Biochemist: The target is the peptidase C14 caspase catalytic subunit p20 from Cyanobacteriota, possibly just one domain of it: MNIWQRDGKWLRTLSGHQGTVRDVSFSPDGKIIATASFDHTVKLWRISDGTLIKTINAHSAEVYSVSWSADGQMIASGSADKTVKIWRVSDGQLLKTLSGHNGDVNSVSFSPDGQTIASGSADKTIKIWRISDGLC

The starting design is a 79-residue minibinder: PFEKLLAVLENAEGAPEVLDKKDLKEVQKAAAKLIKAILNGSKEIKKYTKEFKKVAEKAFKKAGTKFAKELLKEVKNLQ

In silico complex, binder last:
């Protein structure tokens, strides 16, 4: 992927996903982008040089949405596998799986205070999850 | 000047007085849509380029500093 075009030339190239990229999200400090893809992964990229920092094999189905915690230490992902998953950015470790939706999870968002995640689903519900206990 | 545009996108705290936090979020949001379109080879890359330029120009014009005016020139050169 080419980040920017100026004077007919692309400045940086990002490549590596094996499927449609459904969502792109900047980290709070703007240094990293997270990409959610139908190839079931979330990838983290350094914006300054386009380097792929990490690939997270996040879900068993398409990943539709990715969101950063306000402190940049966690990301949340929502998937066609009907789950929301929370990942530690520093090492890519799965911190929690939030189950309860009966359809594709097509959007996720951290609250500004970092205490909750909102998720929207093809099951026509929105769920609010408290991070400390993983419950709706 | 283009490097400073990247610095605004890379590090809001390190981009000296260019944009307030709300305006930076709006610029980043428009940039994310453009990046997604590029990644997917979308027919709408020109549309999202135009939207990004519009959002970025508004934000930099509002900021009004000398650096913001230089960044505005760089934004206008994006295709």
């Amino acid at each position: 992927m080419n980040i920017w075009q100026r004077d007919g030339k692309w400045l940086r190239t990002l490549s590596g996903h094996q499927g449609t990229v459904r969502d792109v999200s900047f980290s709070p400090d703007g240094k990293i982008i997270a990409t959610a893809s139908f190839d079931h992964t979330v990838k983290l990229w350094r914006i300054s040089d386009g380097t792929l920092i990490k690939t997270i094999n996040a879900h068993s189905a398409e990943v539709y949405s990715v969101s950063w915690s306000a402190d940049g230490q966690m990301i949340a992902s929502g998937s066609a596998d009907k789950t929301v998953k929370i990942w530690r950015v520093s090492d890519g470790q799965l911190l929690k799986t939030l189950s309860g939706h009966n359809g594709d999870v097509n959007s996720v968002s951290f609250s500004p205070d970092g205490q909750t995640i909102a998720s929207g689903s093809a099951d026509k519900t929105i769920k609010i999850w408290r991070i400390s206990d993983g419950l709706c | 000047p283009f490097e400073k545009l990247l610095a605004v996108l890379e590090n809001a705290e390190g981009a000296p007085e260019v944009l307030d936090k709300k305006d930076l979020k709006e610029v980043q949001k428009a940039a994310a849509k453009l990046i997604k379109a590029i990644l997917n080879g979308s027919k709408e890359i020109k549309k999202y380029t135009k939207e990004f330029k519009k959002v970025a120009e508004k934000a930099f014009k509002k900021a009004g500093t000398k650096f913001a005016k230089e960044l505005l020139k760089e934004v206008k050169n994006l295709q």

Where does it sit?

Structural biologist: Every structure and outcome here is computed, with each verdict on binding drawn from a modelled interface rather than a measurement. The binder's second helix lies along the target's V21, R22, V24 and F26. Binder Q28, A31, A32 and I35 gather around target F26, while binder K36 and N40 hydrogen-bond to the backbone of target R22 and V21, respectively. From the first helix, F2 and L6 touch target W4, L9 meets target F26, and E10 reaches target S48.

Biochemist: What does L39M do in the binder's second helix?

Structural biologist: It ranks better and becomes the running best. Leucine rests against target M1 and V21. With methionine the pose shifts, and the side chain touches target L14, V21, T35 and W45. Binder K36 also picks up target V21, and binder I38 target L11. A longer, unbranched chain plausibly reaches further into this largely hydrophobic patch.

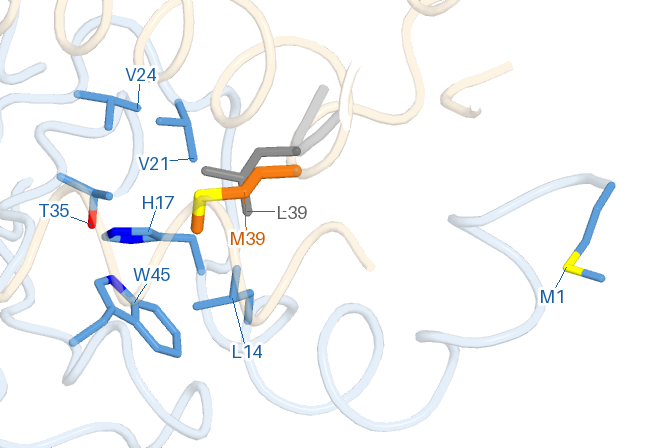
L39M among target L14, V21, T35 and W45, with the old side chain gray, the new one orange and target residues blue. Each close-up shows one of several predicted models, with close polar atoms joined by dashes; some don't hold up in repeat predictions, and the text doesn't count them.

Biochemist: And M39Q together with L78F, near the binder's C terminus?

Structural biologist: That mutant ranks far worse and is dropped. Binder L78 touches target I3 beforehand, but no reliable pose emerges afterward, so I can't describe new contacts. Glutamine may put a polar amide where methionine's nonpolar tip fits, though L78F could share the blame.

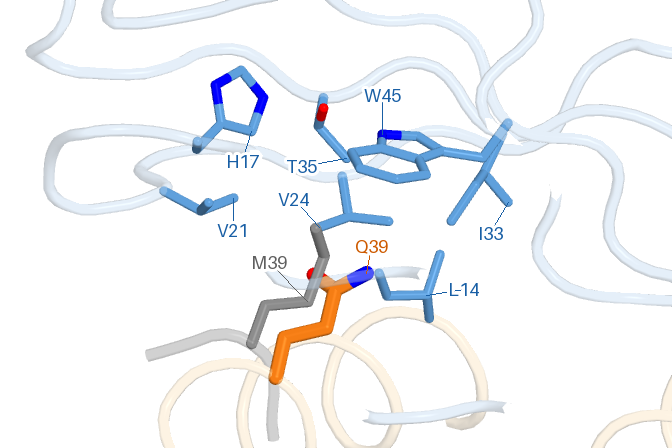
M39Q laid onto the earlier design's pose, near target L14, V21, T35 and W45.

Biochemist: How about F2M in the first helix with Q28H in the second?

Structural biologist: Predicted affinity is higher, so both are kept. The pose moves, and binder position 2 trades target W4 and W10 for T13 and L14. Binder L6 leaves target W10, and binder I38 leaves target L11. Histidine at 28 touches target F26, as glutamine does. A flexible methionine may suit the new seating, or the histidine ring may suit the phenylalanine; the pair can't be separated.

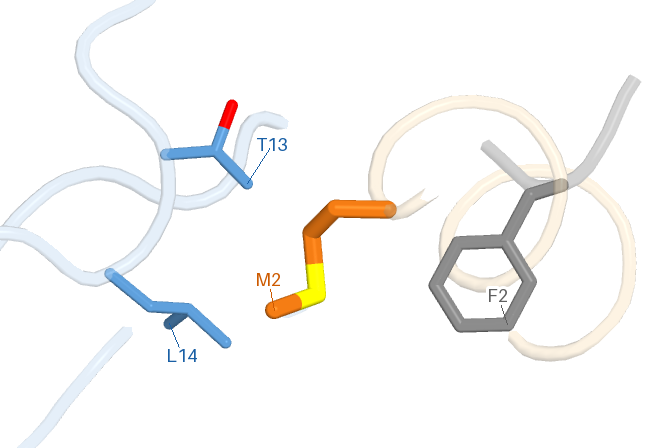
F2M beside target T13 and L14, with the old binder laid onto the new pose.

Biochemist: What about E13Q in the first helix?

Structural biologist: It ranks about the same and isn't retained. Glutamate lies against target G30 and K31, whereas glutamine touches K31 and hydrogen-bonds to its backbone. The amide can donate a hydrogen bond, but losing a negative charge beside a lysine may offset that.

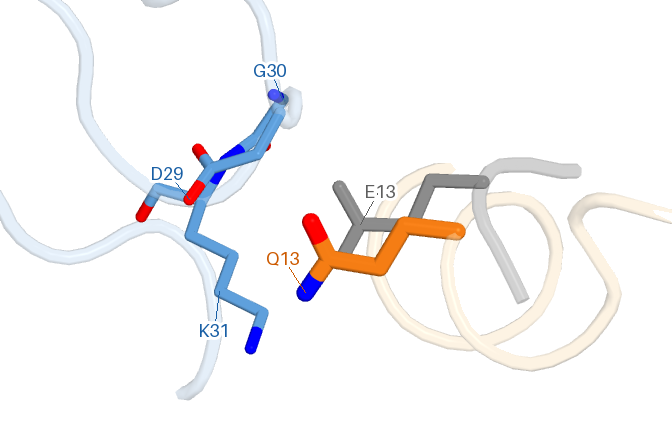
E13Q near target D29, G30 and K31.

Biochemist: And E57L, in the third helix?

Structural biologist: Predicted affinity is essentially unchanged, and the running best stands. Neither side chain keeps contact with the target, so the added hydrophobic surface seems to have no partner there.

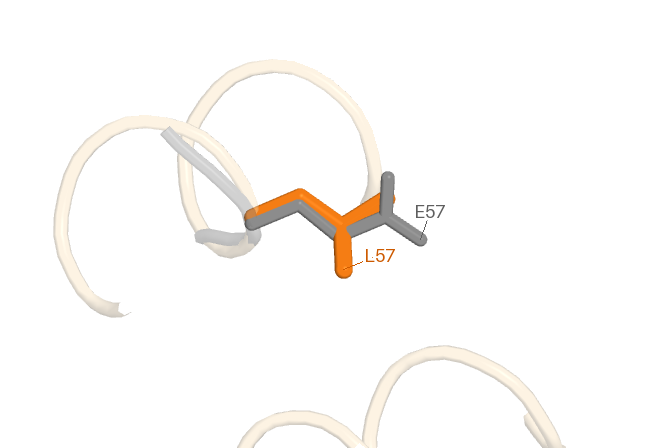
E57L, with no target residue close enough to be drawn.

Biochemist: What happens with M2P, H28Q and N77K together?

Structural biologist: They are predicted to destabilize the complex and are discarded. The pose changes, and proline only grazes target W4, Q5 and R6, where methionine had target T13 and L14. Binder Q28 still meets target F26, but binder L9 loses it, while binder I38 gains target W4. Position 77, in the fourth helix, stays off the interface. Proline's short reach is a plausible cause, though removing the histidine may matter too.

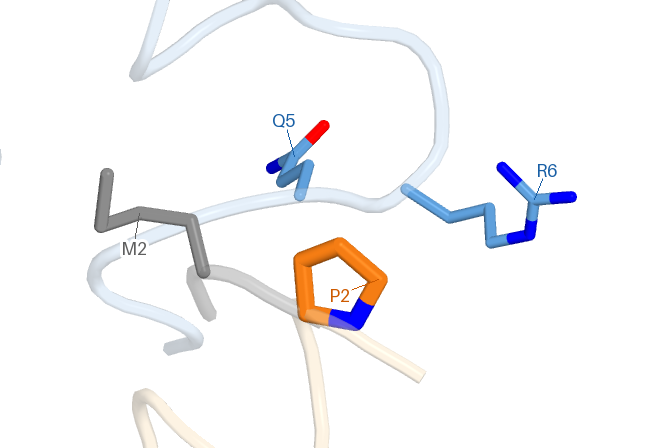
M2P near target Q5 and R6, with the old binder laid onto the new pose.

Biochemist: Suppose the first helix gets E10Y.

Structural biologist: The ranking hardly moves, so glutamate stays. Despite a shift in pose, tyrosine touches the same target residue, S48. That small, polar loop residue apparently offers an aromatic ring little extra.

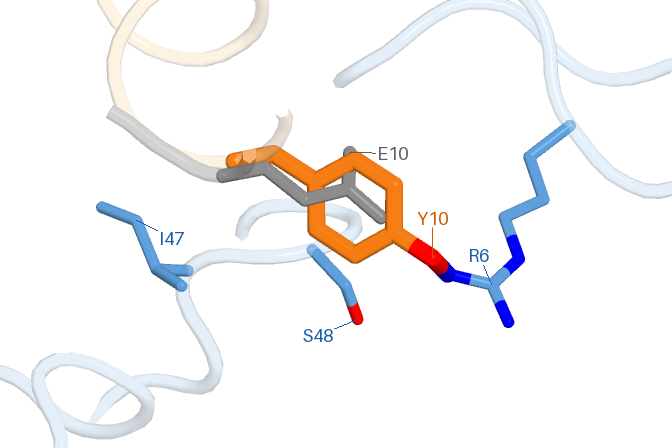
E10Y near target R6, I47 and S48.

Biochemist: What does E13I give?

Structural biologist: Lower predicted affinity, and it is set aside. Position 13 leaves target G30 and K31 for W10, F26 and I47 as the binder repositions. Binder L6 gains target G8, L11 and R12, but binder M2 loses target T13 and L14, and binder L9 loses target F26. My inference is that isoleucine finds hydrophobic neighbors at the cost of a better overall fit.

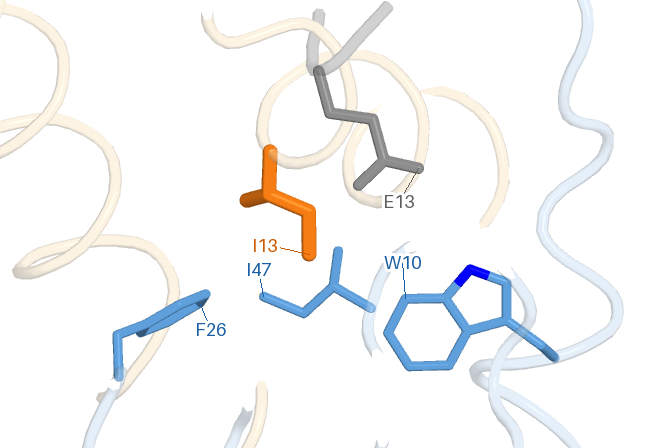
E13I among target W10, F26 and I47, with the old binder laid onto the new pose.

Biochemist: How do D23S, M39L and K43P fare?

Structural biologist: The mutant ranks worse, and none is kept. Leucine at 39 holds target L14 and V21 but misses T35 and W45, which fits the idea that methionine's reach matters. Binder position 23, in the second helix, and position 43, in a loop, make no lasting target contact before or after, although either substitution could affect the binder's shape.

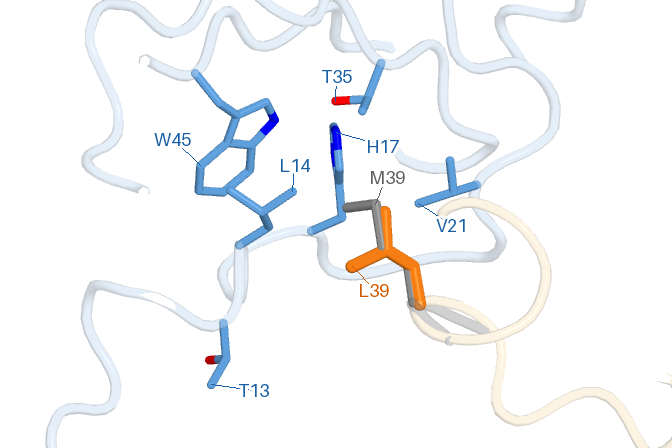
M39L near target L14, V21, T35 and W45.

Biochemist: And E10D combined with E13Q?

Structural biologist: This pair is predicted to stabilize the complex and joins the running best. The shorter aspartate still touches target S48, while glutamine keeps target G30 and lets go of K31. Since E13Q alone makes no clear difference on the same background, the gain probably comes from E10D or from the combination. The contacts don't show why.

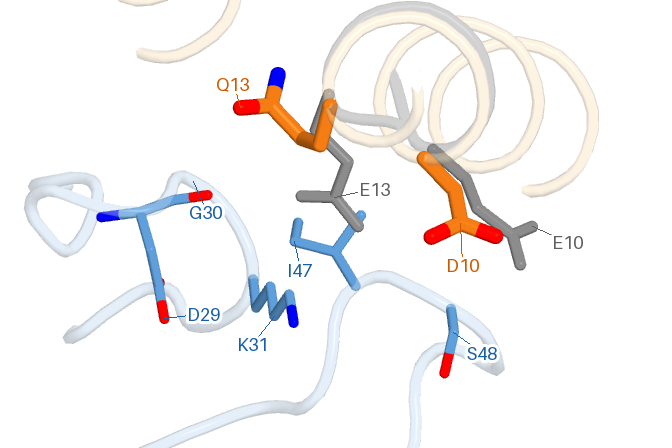
E10D and E13Q near target G30, K31, I47 and S48.

Biochemist: What about A32L with M39L, both in the second helix?

Structural biologist: Predicted affinity is far lower, so both are dropped. No trustworthy pose is found. In the running best, binder A32 sits against target V24 and F26, where leucine may be too bulky. Position 39 also loses its methionine, so the two effects are entangled.

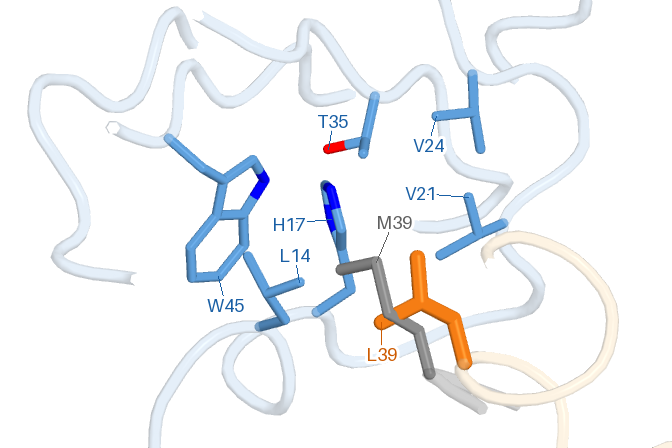
M39L with target L14, V21, T35 and W45.

Biochemist: What does E17P do, in the loop after the first helix?

Structural biologist: It ranks better and is carried forward. Neither residue has a sustained target contact, but binder Q13 gains a hydrogen bond to the backbone of target G30. Proline restricts the backbone and may steady the loop, which would make the benefit indirect.

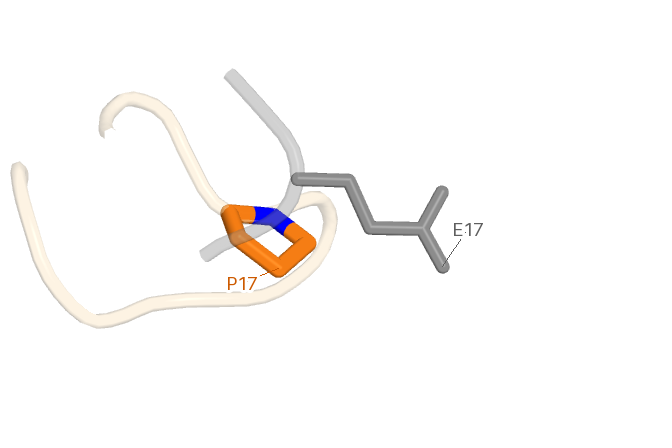
E17P, with no target residue near enough to show.

Biochemist: And P1M, G41E and F67K?

Structural biologist: Predicted affinity rises, and all three enter the running best. Positions 1 and 41 are in loops and 67 is in the fourth helix, all without persistent target contact before or after. Binder Q13 even loses its hydrogen bond to target G30. The contacts leave this gain unexplained, and no single substitution can be credited.

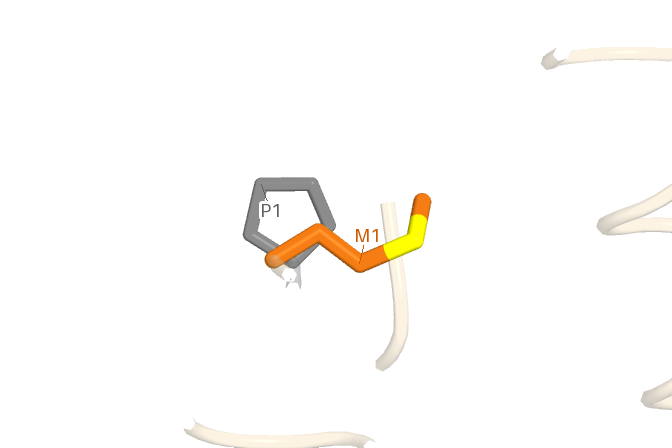
P1M, with no target residue within drawing range.

Biochemist: How does V8I in the first helix compare?

Structural biologist: It ranks about level, so valine remains. Neither residue engages the target, and one extra methylene group there seems to matter little.

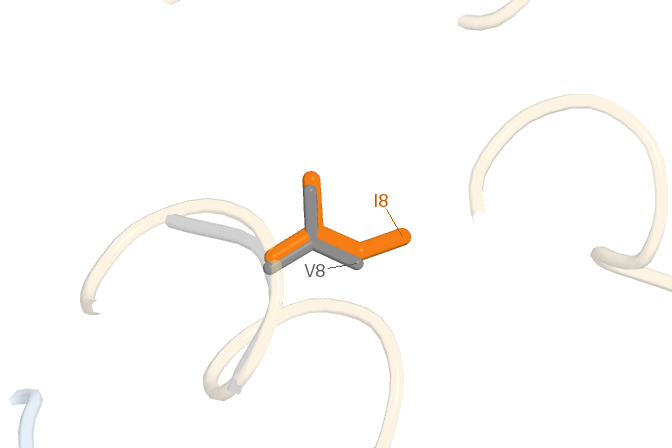
V8I, with no target residue close enough to appear.

Biochemist: What about E3L in the first helix, together with A32L?

Structural biologist: The pair is predicted to destabilize the complex greatly and is rejected. Leucine at 3 still touches target T13 but cannot make glutamate's hydrogen bond to it. Leucine at 32 adds target S25 to V24 and F26, yet binder I35 loses both V24 and F26, and binder K36 loses target V21. Binder Q13 regains its bond to target G30, which doesn't rescue the mutant. The larger residue at 32 probably props the helix away from the target. Both mutants carrying A32L rank far worse, though neither isolates it.

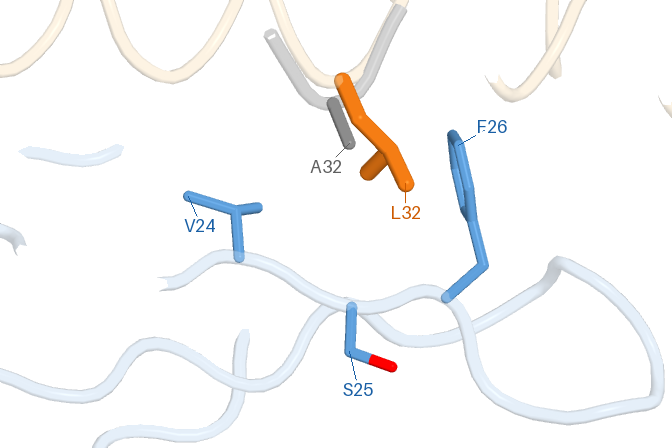
A32L against target V24, S25 and F26.

Biochemist: And D20S with N77Q?

Structural biologist: Predicted affinity stays about where it is, and neither is adopted. Binder position 20, in a loop, and position 77 remain clear of the target, so these polar swaps have little to act on.

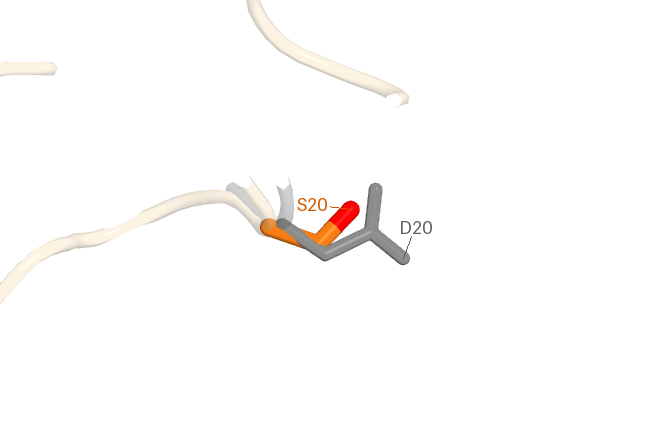
D20S, with no target residue near enough to be drawn.

Biochemist: Which design comes out on top?

Structural biologist: The one carrying P1M, F2M, E10D, E13Q, E17P, Q28H, L39M, G41E and F67K. It ranks far better than the start, and its interface is predicted with confidence: MMEKLLAVLDNAQGAPPVLDKKDLKEVHKAAAKLIKAIMNESKEIKKYTKEFKKVAEKAFKKAGTKKAKELLKEVKNLQ

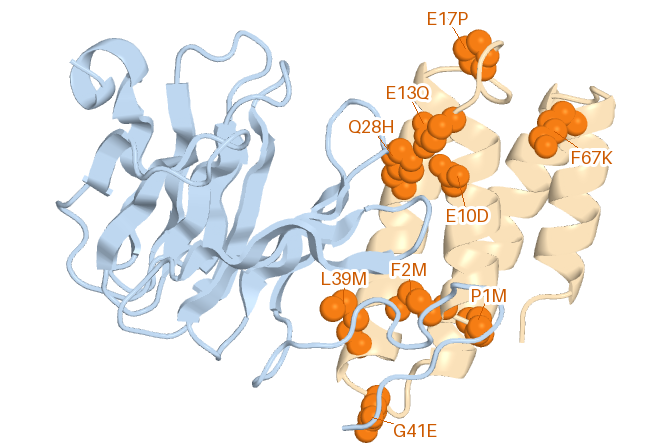
The whole final complex, with the target pale blue, the binder pale orange and side chains that differ from the start as orange spheres.

Biochemist: So what does this target want from a binder?

Structural biologist: The predictions favor a helix lying close along target V21 to F26. Binder A32 and I35 cover target V24 and F26, and position 32 appears to need a small side chain. Binder L9, H28 and A31 complete the packing around target F26, while binder K36 and N40 hydrogen-bond to the backbone of target R22 and V21. Of those contacts, the ones at 9, 31, 35, 36 and 40 come from positions never varied. The clearest preference is methionine at binder position 39, long, flexible and nonpolar enough to reach target L14, V21, T35 and W45.

On the first helix, the favored arrangement has binder M2 against target T13 and L14, binder L6 on target L14, and binder E3 hydrogen-bonded to target T13. Polar side chains suit the edge, with binder D10 at target S48 and binder Q13 at target G30. Proline in the binder's loop at 17 also helps, without touching the target.

The predictions argue against isoleucine at binder position 13 and against trading methionine for leucine at 39. With less certainty, because they appear only in combinations, they also disfavor bulk at 32, glutamine at 39, proline at 2 and leucine at 3. A new contact is worth little if it costs the binder its close fit on target V24 and F26.